The target is a PaaX-like transcriptional repressor protein with a central Cas2-like domain, from the Parcubacteria group.

Target sequence: MNKRSSQPLTKVILALIRDLGESVVDFGKLWSAIASRYGSAYGRGGRGYVAELKKIHNQAELRRKLSELQRRKYIDIHRVGNKFSLELTEKGRSYNQARTWRESLPHRKGWFTVVVFDIPEQMSVERRLWRKMLKVGGFKKLQQSVWVSQLNSYDVVANFIRSAKVGKWVNVYQATDFLISPK

Starting binder: SKELIEKIIDLVADIFDKNFDLIEKTYDEVAKENGGSSDEDDERFDKFEEESYELIEDILKLLEDIKNA

Backbone model:
Amino acid sequence: MNKRSSQPLTKVILALIRDLGESVVDFGKLWSAIASRYGSAYGRGGRGYVAELKKIHNQAELRRKLSELQRRKYIDIHRVGNKFSLELTEKGRSYNQARTWRESLPHRKGWFTVVVFDIPEQMSVERRLWRKMLKVGGFKKLQQSVWVSQLNSYDVVANFIRSAKVGKWVNVYQATDFLISPK
Amino acid sequence: SKELIEKIIDLVADIFDKNFDLIEKTYDEVAKENGGSSDEDDERFDKFEEESYELIEDILKLLEDIKNA
Repeated sequence: MNKRSSQPLTKVILALIRDLGESVVDFGKLWSAIASRYGSAYGRGGRGYVAELKKIHNQAELRRKLSELQRRKYIDIHRVGNKFSLELTEKGRSYNQARTWRESLPHRKGWFTVVVFDIPEQMSVERRLWRKMLKVGGFKKLQQSVWVSQLNSYDVVANFIRSAKVGKWVNVYQATDFLISPK
Repeated sequence: SKELIEKIIDLVADIFDKNFDLIEKTYDEVAKENGGSSDEDDERFDKFEEESYELIEDILKLLEDIKNA
């Protein structure tokens, strides 16, 4: 039942909104921006990216997807006359950040990126956000508060931990030689 | 009629949004009062959240399809 949280279309649209910034657009311009990415997409995972964009067959389907993202609190939509502006929420920005982790190349065989966190229980909102970021970022729970990924995402995760100043509660490792191999 | 179905869509979306916002706020307030929440409770809530969003989006898509039929 969690298929929608990993939908490739979500990643494409949230990345597009990040790239548009706070521009005021209409659906025609937004549709054109989506369509124009087909030709340049090959080098960035091209065929998969284009295949996901092609799932939006018309502006009505685009409108429905934007409404879904707003309902899930990934974006805010503000009407400006007959146009609108799209803004990422904190949840949307965190999703885009975590997607950069998931887009990392695989580690060498037997190597993993490991995240360990000890976020205070009183900070339940922050803990839930971190778990969501880890899931989006390609990590799987190995045990309580210990998450593992075969992706070589150490550097991008470490940079985020430093820039978000959460090193007091969150650490990241490169690890190998697990006694019991992660699944 | 299209107008009636549009009203149903608005009501269904509004009911979901208000109820889910209250549920999420209540979960966070209870966790704060108790000094936190367990990982297991958070995982159950995350699963509930995703299932709820999938259900409402399926319902809204069905209603839109009926409106445009």

Every structure and effect described here is a computed prediction, not a measurement.

## Step 1: Asp39, Glu50, Glu54

What does Asp39→Glu + Glu50→Ser + Glu54→Lys do to the starting binder? Predicted binding is weaker, so the start remains the template, the best design so far. All three sit in the binder's second helix. Residue 39 trades a salt bridge with target Arg131 for one with Lys141, Ser50 gives up the bridge to target Arg72, and Lys54 leaves target Arg4. Removing acids that face arginines probably costs attraction.

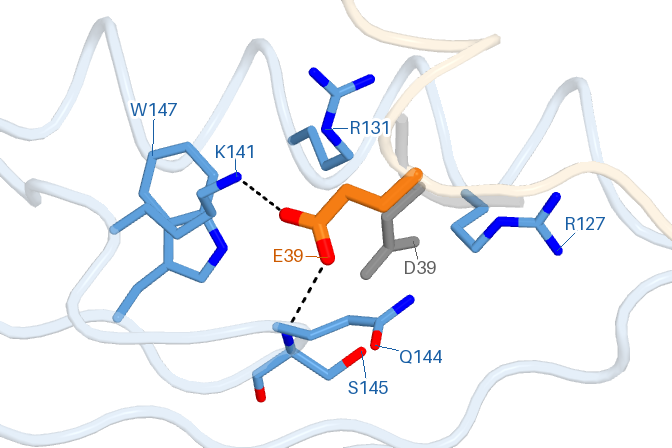
Asp39→Glu near target Arg131, Lys141 and Gln144, with the old side chain gray, the new one orange and target residues blue. Only one of the repeated predictions is pictured each time, with dashes for its possible hydrogen bonds; the text follows the consensus of the predictions, so the two can differ.

## Step 2: Asp21, Phe45, Glu54

How does Asp21→Asn + Phe45→Thr + Glu54→Lys fare? It is predicted to be harmful. In the first helix, neutral Asn21 reduces a salt bridge with target Lys73 to a hydrogen bond. Thr45 still meets target Arg128, while Lys54 again loses Arg4. Charge repulsion at 54 could contribute to both setbacks, but that mutation is never tested alone.

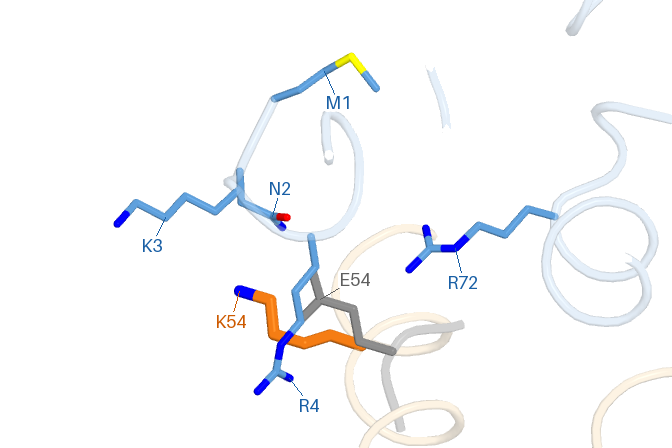
Glu54→Lys near target Asn2, Arg4 and Arg72.

## Step 3: Gly35, Tyr53, Glu54

What follows from Gly35→Asn + Tyr53→Gln + Glu54→Met? The result is a large predicted loss, and the binder cannot be placed reliably. In the template, loop residue Gly35 grazes target Glu121 and Gln122, and Tyr53 lies against target Arg71 and Arg72. Losing that ring, the flexible glycine or the acid beside target Arg4 could each matter.

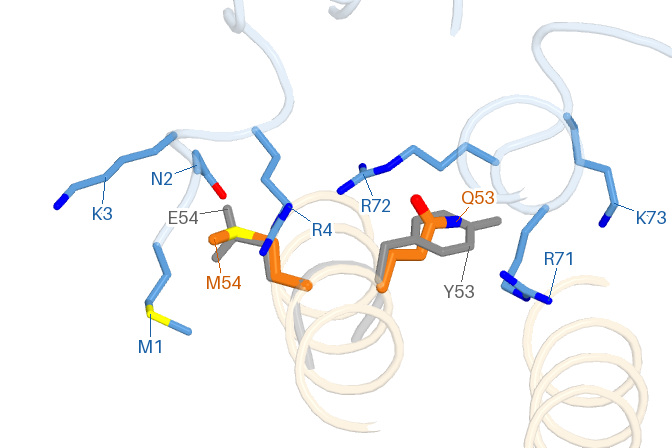
Tyr53→Gln + Glu54→Met, laid onto the template's pose, near target Arg4, Arg71 and Arg72.

## Step 4: Asp42, Glu51, Glu57, Glu64

Does Asp42→Glu + Glu51→Lys + Glu57→Lys + Glu64→Tyr change anything? The set is predicted to be harmless, and the template stays. Residue 42 swaps bridges to target Arg127 and Arg131 for one to Arg128, and 51 has no lasting partner either way. Lys57 loses the bridge to target Arg71 but removes a like-charge pairing with Glu68, while Tyr64 settles against target Arg64. These changes may cancel.

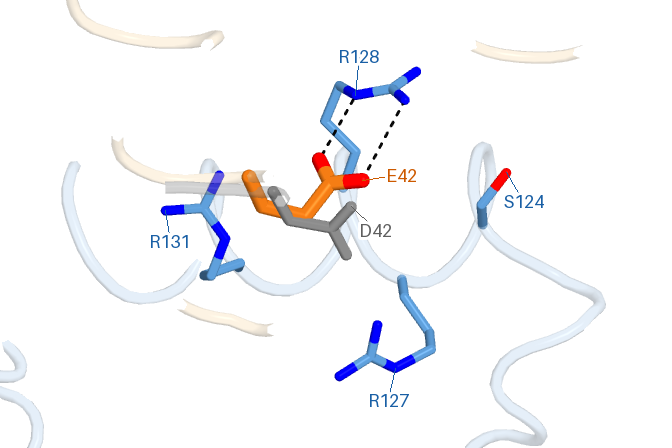
Asp42→Glu near target Arg127, Arg128 and Arg131.

## Step 5: Ala31, Asp42, Glu50, Glu51

And Ala31→Gly + Asp42→Glu + Glu50→His + Glu51→Lys? This variant is predicted to bind more weakly. Glu42 bridges target Arg128 and Arg131, His50 loses target Arg72, and Gly31 no longer brushes target Ser124. Since the mutations at 42 and 51 also appear in the neutral step 4, suspicion falls on the missing acid at 50 or on glycine loosening the first helix.

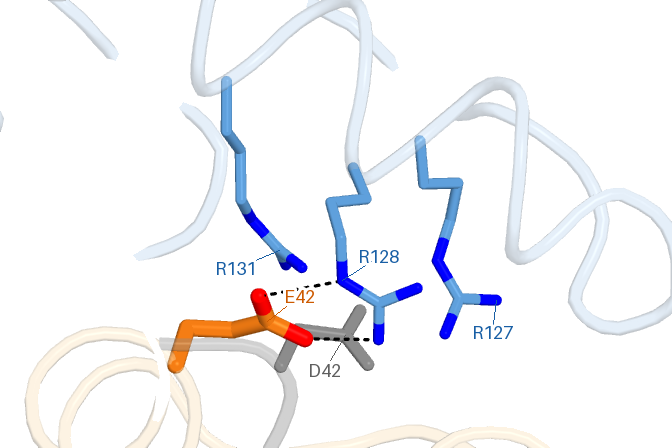
Asp42→Glu beside target Arg127, Arg128 and Arg131.

## Step 6: Ala31, Glu54, Lys61

What comes of Ala31→Ile + Glu54→Pro + Lys61→Ala? Predicted binding is far weaker, with no dependable model of the complex. Proline lacks the backbone hydrogen a helix needs, so it may kink the binder where Glu54 meets target Arg4. Ile31 adds bulk near target Ser124. Ala61 removes a positive charge near target Arg64, but any benefit is hidden.

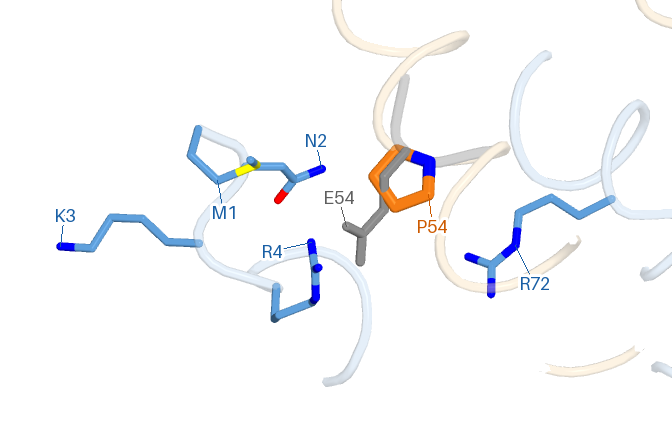
Glu54→Pro near target Asn2, Arg4 and Arg72.

## Step 7: Asp28, Glu43, Glu49, Glu54

Where does Asp28→Glu + Glu43→Arg + Glu49→Pro + Glu54→Leu lead? It is predicted to be very harmful, and the binder's position becomes uncertain. In the template, these acids meet target Arg128 (from 28), Lys141 (43), Lys91 and Lys132 (49), and Arg4 (54). A reversed charge at 43 and another mid-helix proline are plausible causes.

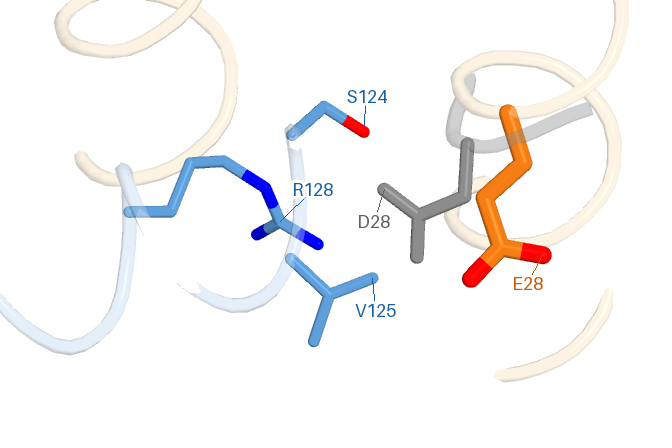
Asp28→Glu, laid onto the template's pose, near target Ser124, Val125 and Arg128.

## Step 8: Glu24, Glu49, Glu51, Ile56

What is the effect of Glu24→Lys + Glu49→Lys + Glu51→Asp + Ile56→Val? Predicted binding is about the same, so nothing is carried forward. Lys24 abandons the bridge to target Arg128. Lys49 loses those to target Lys91 and Lys132 and sits near the latter's like charge. Val56 only skims target Arg71, and 51 stays unengaged. The contacts do not explain this tolerance, which shows that a modelled salt bridge can be dispensable.

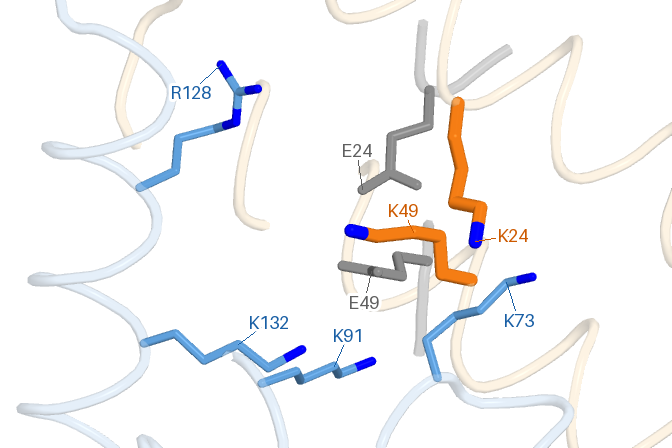
Glu24→Lys + Glu49→Lys near target Lys73, Lys91, Arg128 and Lys132.

## Step 9: Phe20, Tyr27, Asp46

How does Phe20→Trp + Tyr27→Phe + Asp46→Glu compare? It brings a predicted gain and becomes the template. In the second helix, the longer Glu46 keeps its bridge to target Lys135 and also reaches Arg131, which binder Asp42 stops bridging. In the first, Phe27 still rests on target Arg128, and Trp20 makes light contact with Lys73. The added reach at 46 is an appealing explanation, though the three share the credit.

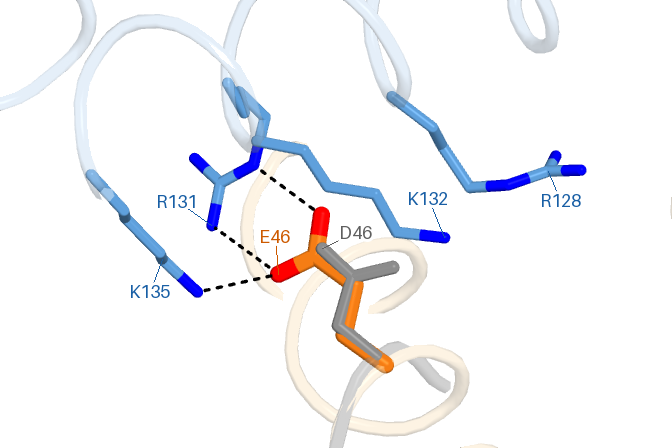
Asp46→Glu near target Arg131, Lys132 and Lys135.

## Step 10: Phe27, Glu46, Ile56

What happens with Phe27→Ile + Glu46→Ser + Ile56→Glu? This is expected to be a much weaker binder, and no trustworthy pose emerges. The mutations remove the ring against target Arg128, the acid bridging Arg131 and Lys135, and the hydrophobic side chain against Arg71. Their combined removal may leave too little to anchor the helices.

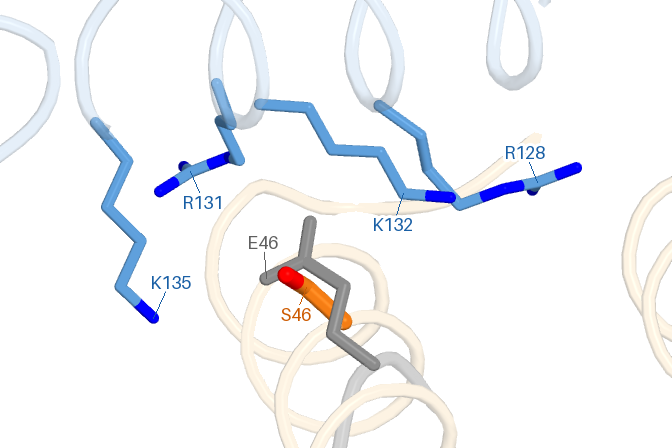
Glu46→Ser near target Arg131, Lys132 and Lys135.

## Step 11: Phe16, Asp28, Glu46

What about Phe16→His + Asp28→Asn + Glu46→Asp? A large loss is predicted. His16, in the first helix, loses touch with target Arg71. Asn28 holds only a hydrogen bond to target Arg128, where aspartate has a salt bridge plus contacts with Ser124 and Val125. Asp46 keeps target Lys135 but not Arg131, consistent with length mattering there.

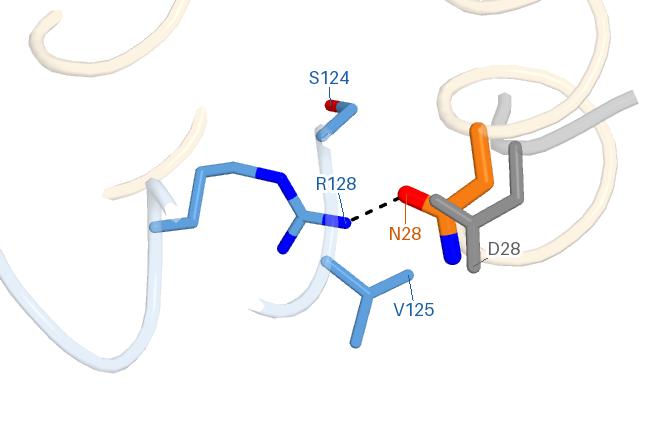
Asp28→Asn near target Ser124, Val125 and Arg128.

## Step 12: Asp21, Asp42, Ile56

How does the binder respond to Asp21→Glu + Asp42→Thr + Ile56→Lys? Predicted binding is stronger, and this is the new template. Glu21 bridges target Arg71 as well as Lys73. Thr42 gives up the bridge to target Arg127 but still touches Arg128 and Arg131. Lys56 leaves target Arg71 and pairs with Glu68, an acid on a mostly basic surface, despite nearby Arg72.

The pose also shifts: binder Phe16 leaves target Arg71, while Glu6, Ile9 and Asp10 engage target Arg64. The gain may owe as much to this repositioning as to any one side chain.

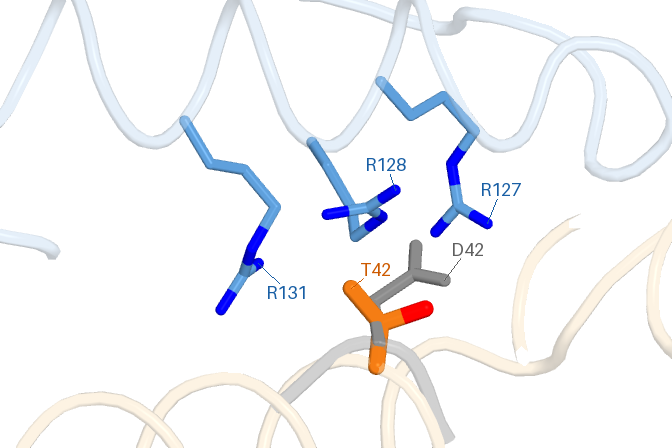
Asp42→Thr near target Arg127, Arg128 and Arg131.

## Step 13: Glu6, Asp10, Asp39

What does Glu6→Lys + Asp10→Lys + Asp39→Ala bring? The variant is predicted to bind far more weakly. Both lysines, early in the first helix, lose the bridges to target Arg64, which probably repels them. Ala39 cannot bridge target Arg127 and only grazes Gln144. Anchors at both ends of the binder are removed together.

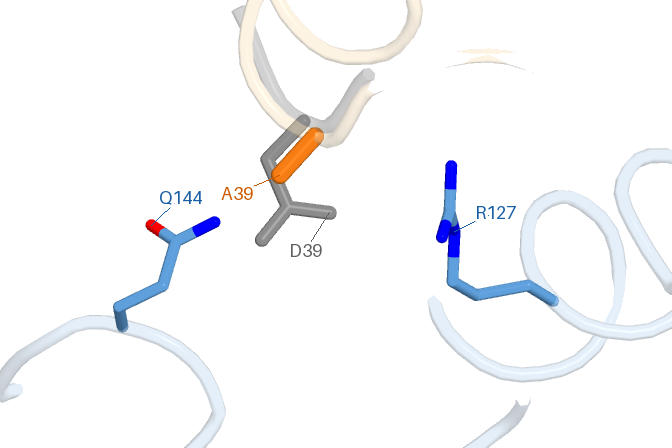
Asp39→Ala near target Arg127 and Gln144.

## Step 14: Glu21, Phe27, Glu43

What is the outcome of Glu21→Asp + Phe27→Tyr + Glu43→Tyr? The combination is predicted to be strongly harmful. The shorter Asp21 keeps target Lys73 but loses Arg71, and Tyr43 forfeits the bridges to target Arg131 and Lys141. Tyr27 meets target Arg128 as phenylalanine does, so the lost bridges are the likelier cause.

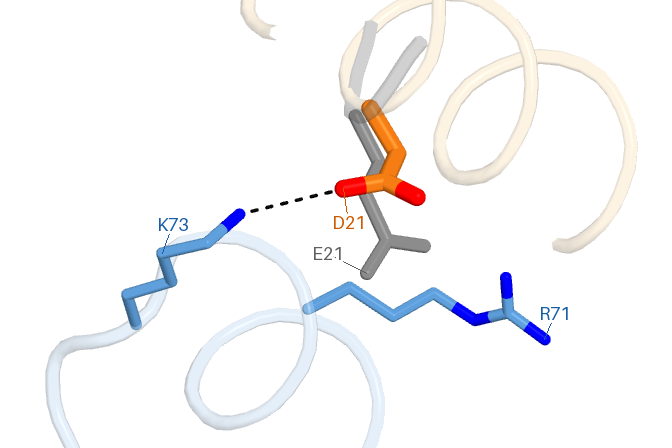
Glu21→Asp near target Arg71 and Lys73.

## Step 15: Glu6, Glu43, Glu54

How does Glu6→Asp + Glu43→Trp + Glu54→Ser turn out? Predicted binding is much weaker. Asp6 keeps its charge but falls short of bridging target Arg64. Trp43 merely brushes target Arg131 and Lys141, and Ser54 loosens contact with target Asn2. As in step 14, a ring at 43 seems a poor substitute for an acid.

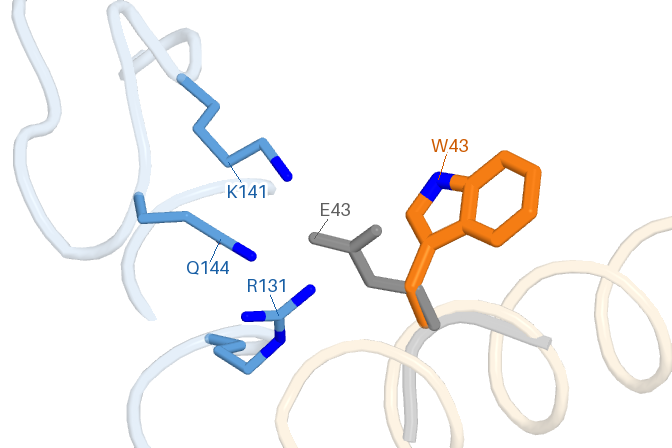
Glu43→Trp near target Arg131, Lys141 and Gln144.

## Step 16: Asp41, Tyr53, Glu57, Asp65

What results from Asp41→Glu + Tyr53→Phe + Glu57→Asp + Asp65→Glu? This is expected to be a stronger binder, and it becomes the template. Phe53 stays against target Glu68 and Arg72 but loses tyrosine's hydrogen bonds to Lys65 and Glu68 and its contact with Gln7. Asp57 remains near the like charge of target Glu68, and 41 and 65 have no lasting target partners. Binder Glu49 gains a bridge to target Arg72, but the contacts do not clearly explain the improvement.

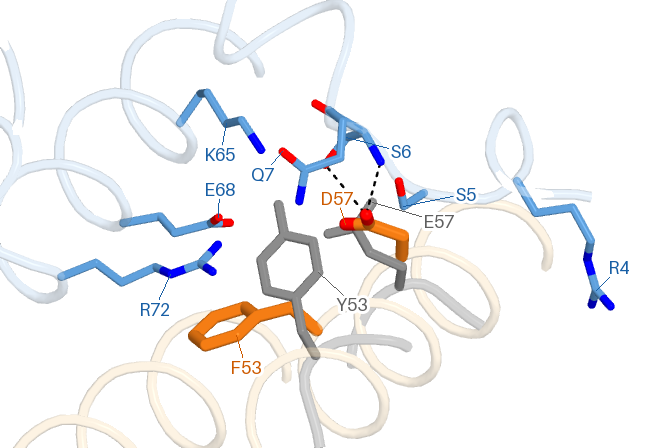
Tyr53→Phe + Glu57→Asp near target Lys65, Glu68 and Arg72.

## What the target favors

The best design combines steps 9, 12 and 16. It has a confidently modelled interface and is predicted to bind far more tightly than the start.

Final binder: SKELIEKIIDLVADIFDKNWELIEKTFDEVAKENGGSSDEETERFEKFEEESFELKDDILKLLEEIKNA

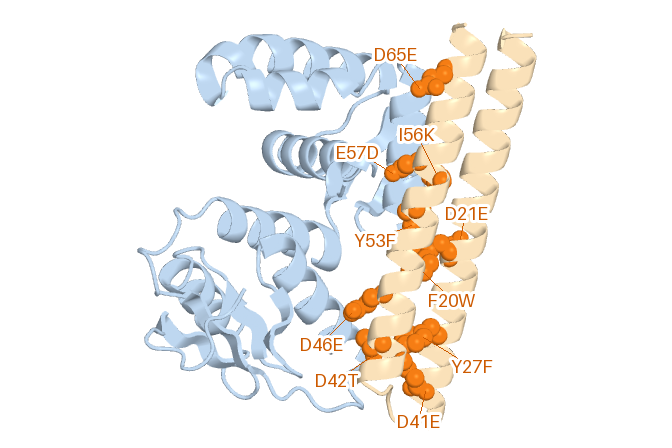
The final complex, with the target pale blue, the binder pale orange and side chains that differ from the start as orange spheres.

The predictions favor an acidic helical face matched to the target's arginines and lysines, although no mutation is tested alone. On the binder's first helix, Glu6 and Asp10 meet target Arg64, Glu21 spans Arg71 and Lys73, and Asp28 holds Arg128. On the second, Asp39 meets target Arg127, Glu43 meets Lys141, and Glu46 spans Arg131 and Lys135. Glutamate's extra reach appears useful at 6, 21 and 46.

Other positions suit different chemistry: an aromatic ring at binder 53 against target Glu68 and Arg72, lysine at 56 opposite Glu68, and threonine at 42 and phenylalanine at 45 against Arg128. The acids at binder 24 and 49 appear more negotiable, at least in the original pose.

The predictions argue against prolines within the helices, lysines facing target Arg64, aromatic rings at binder 43, and removing the acids at binder 50 and 54.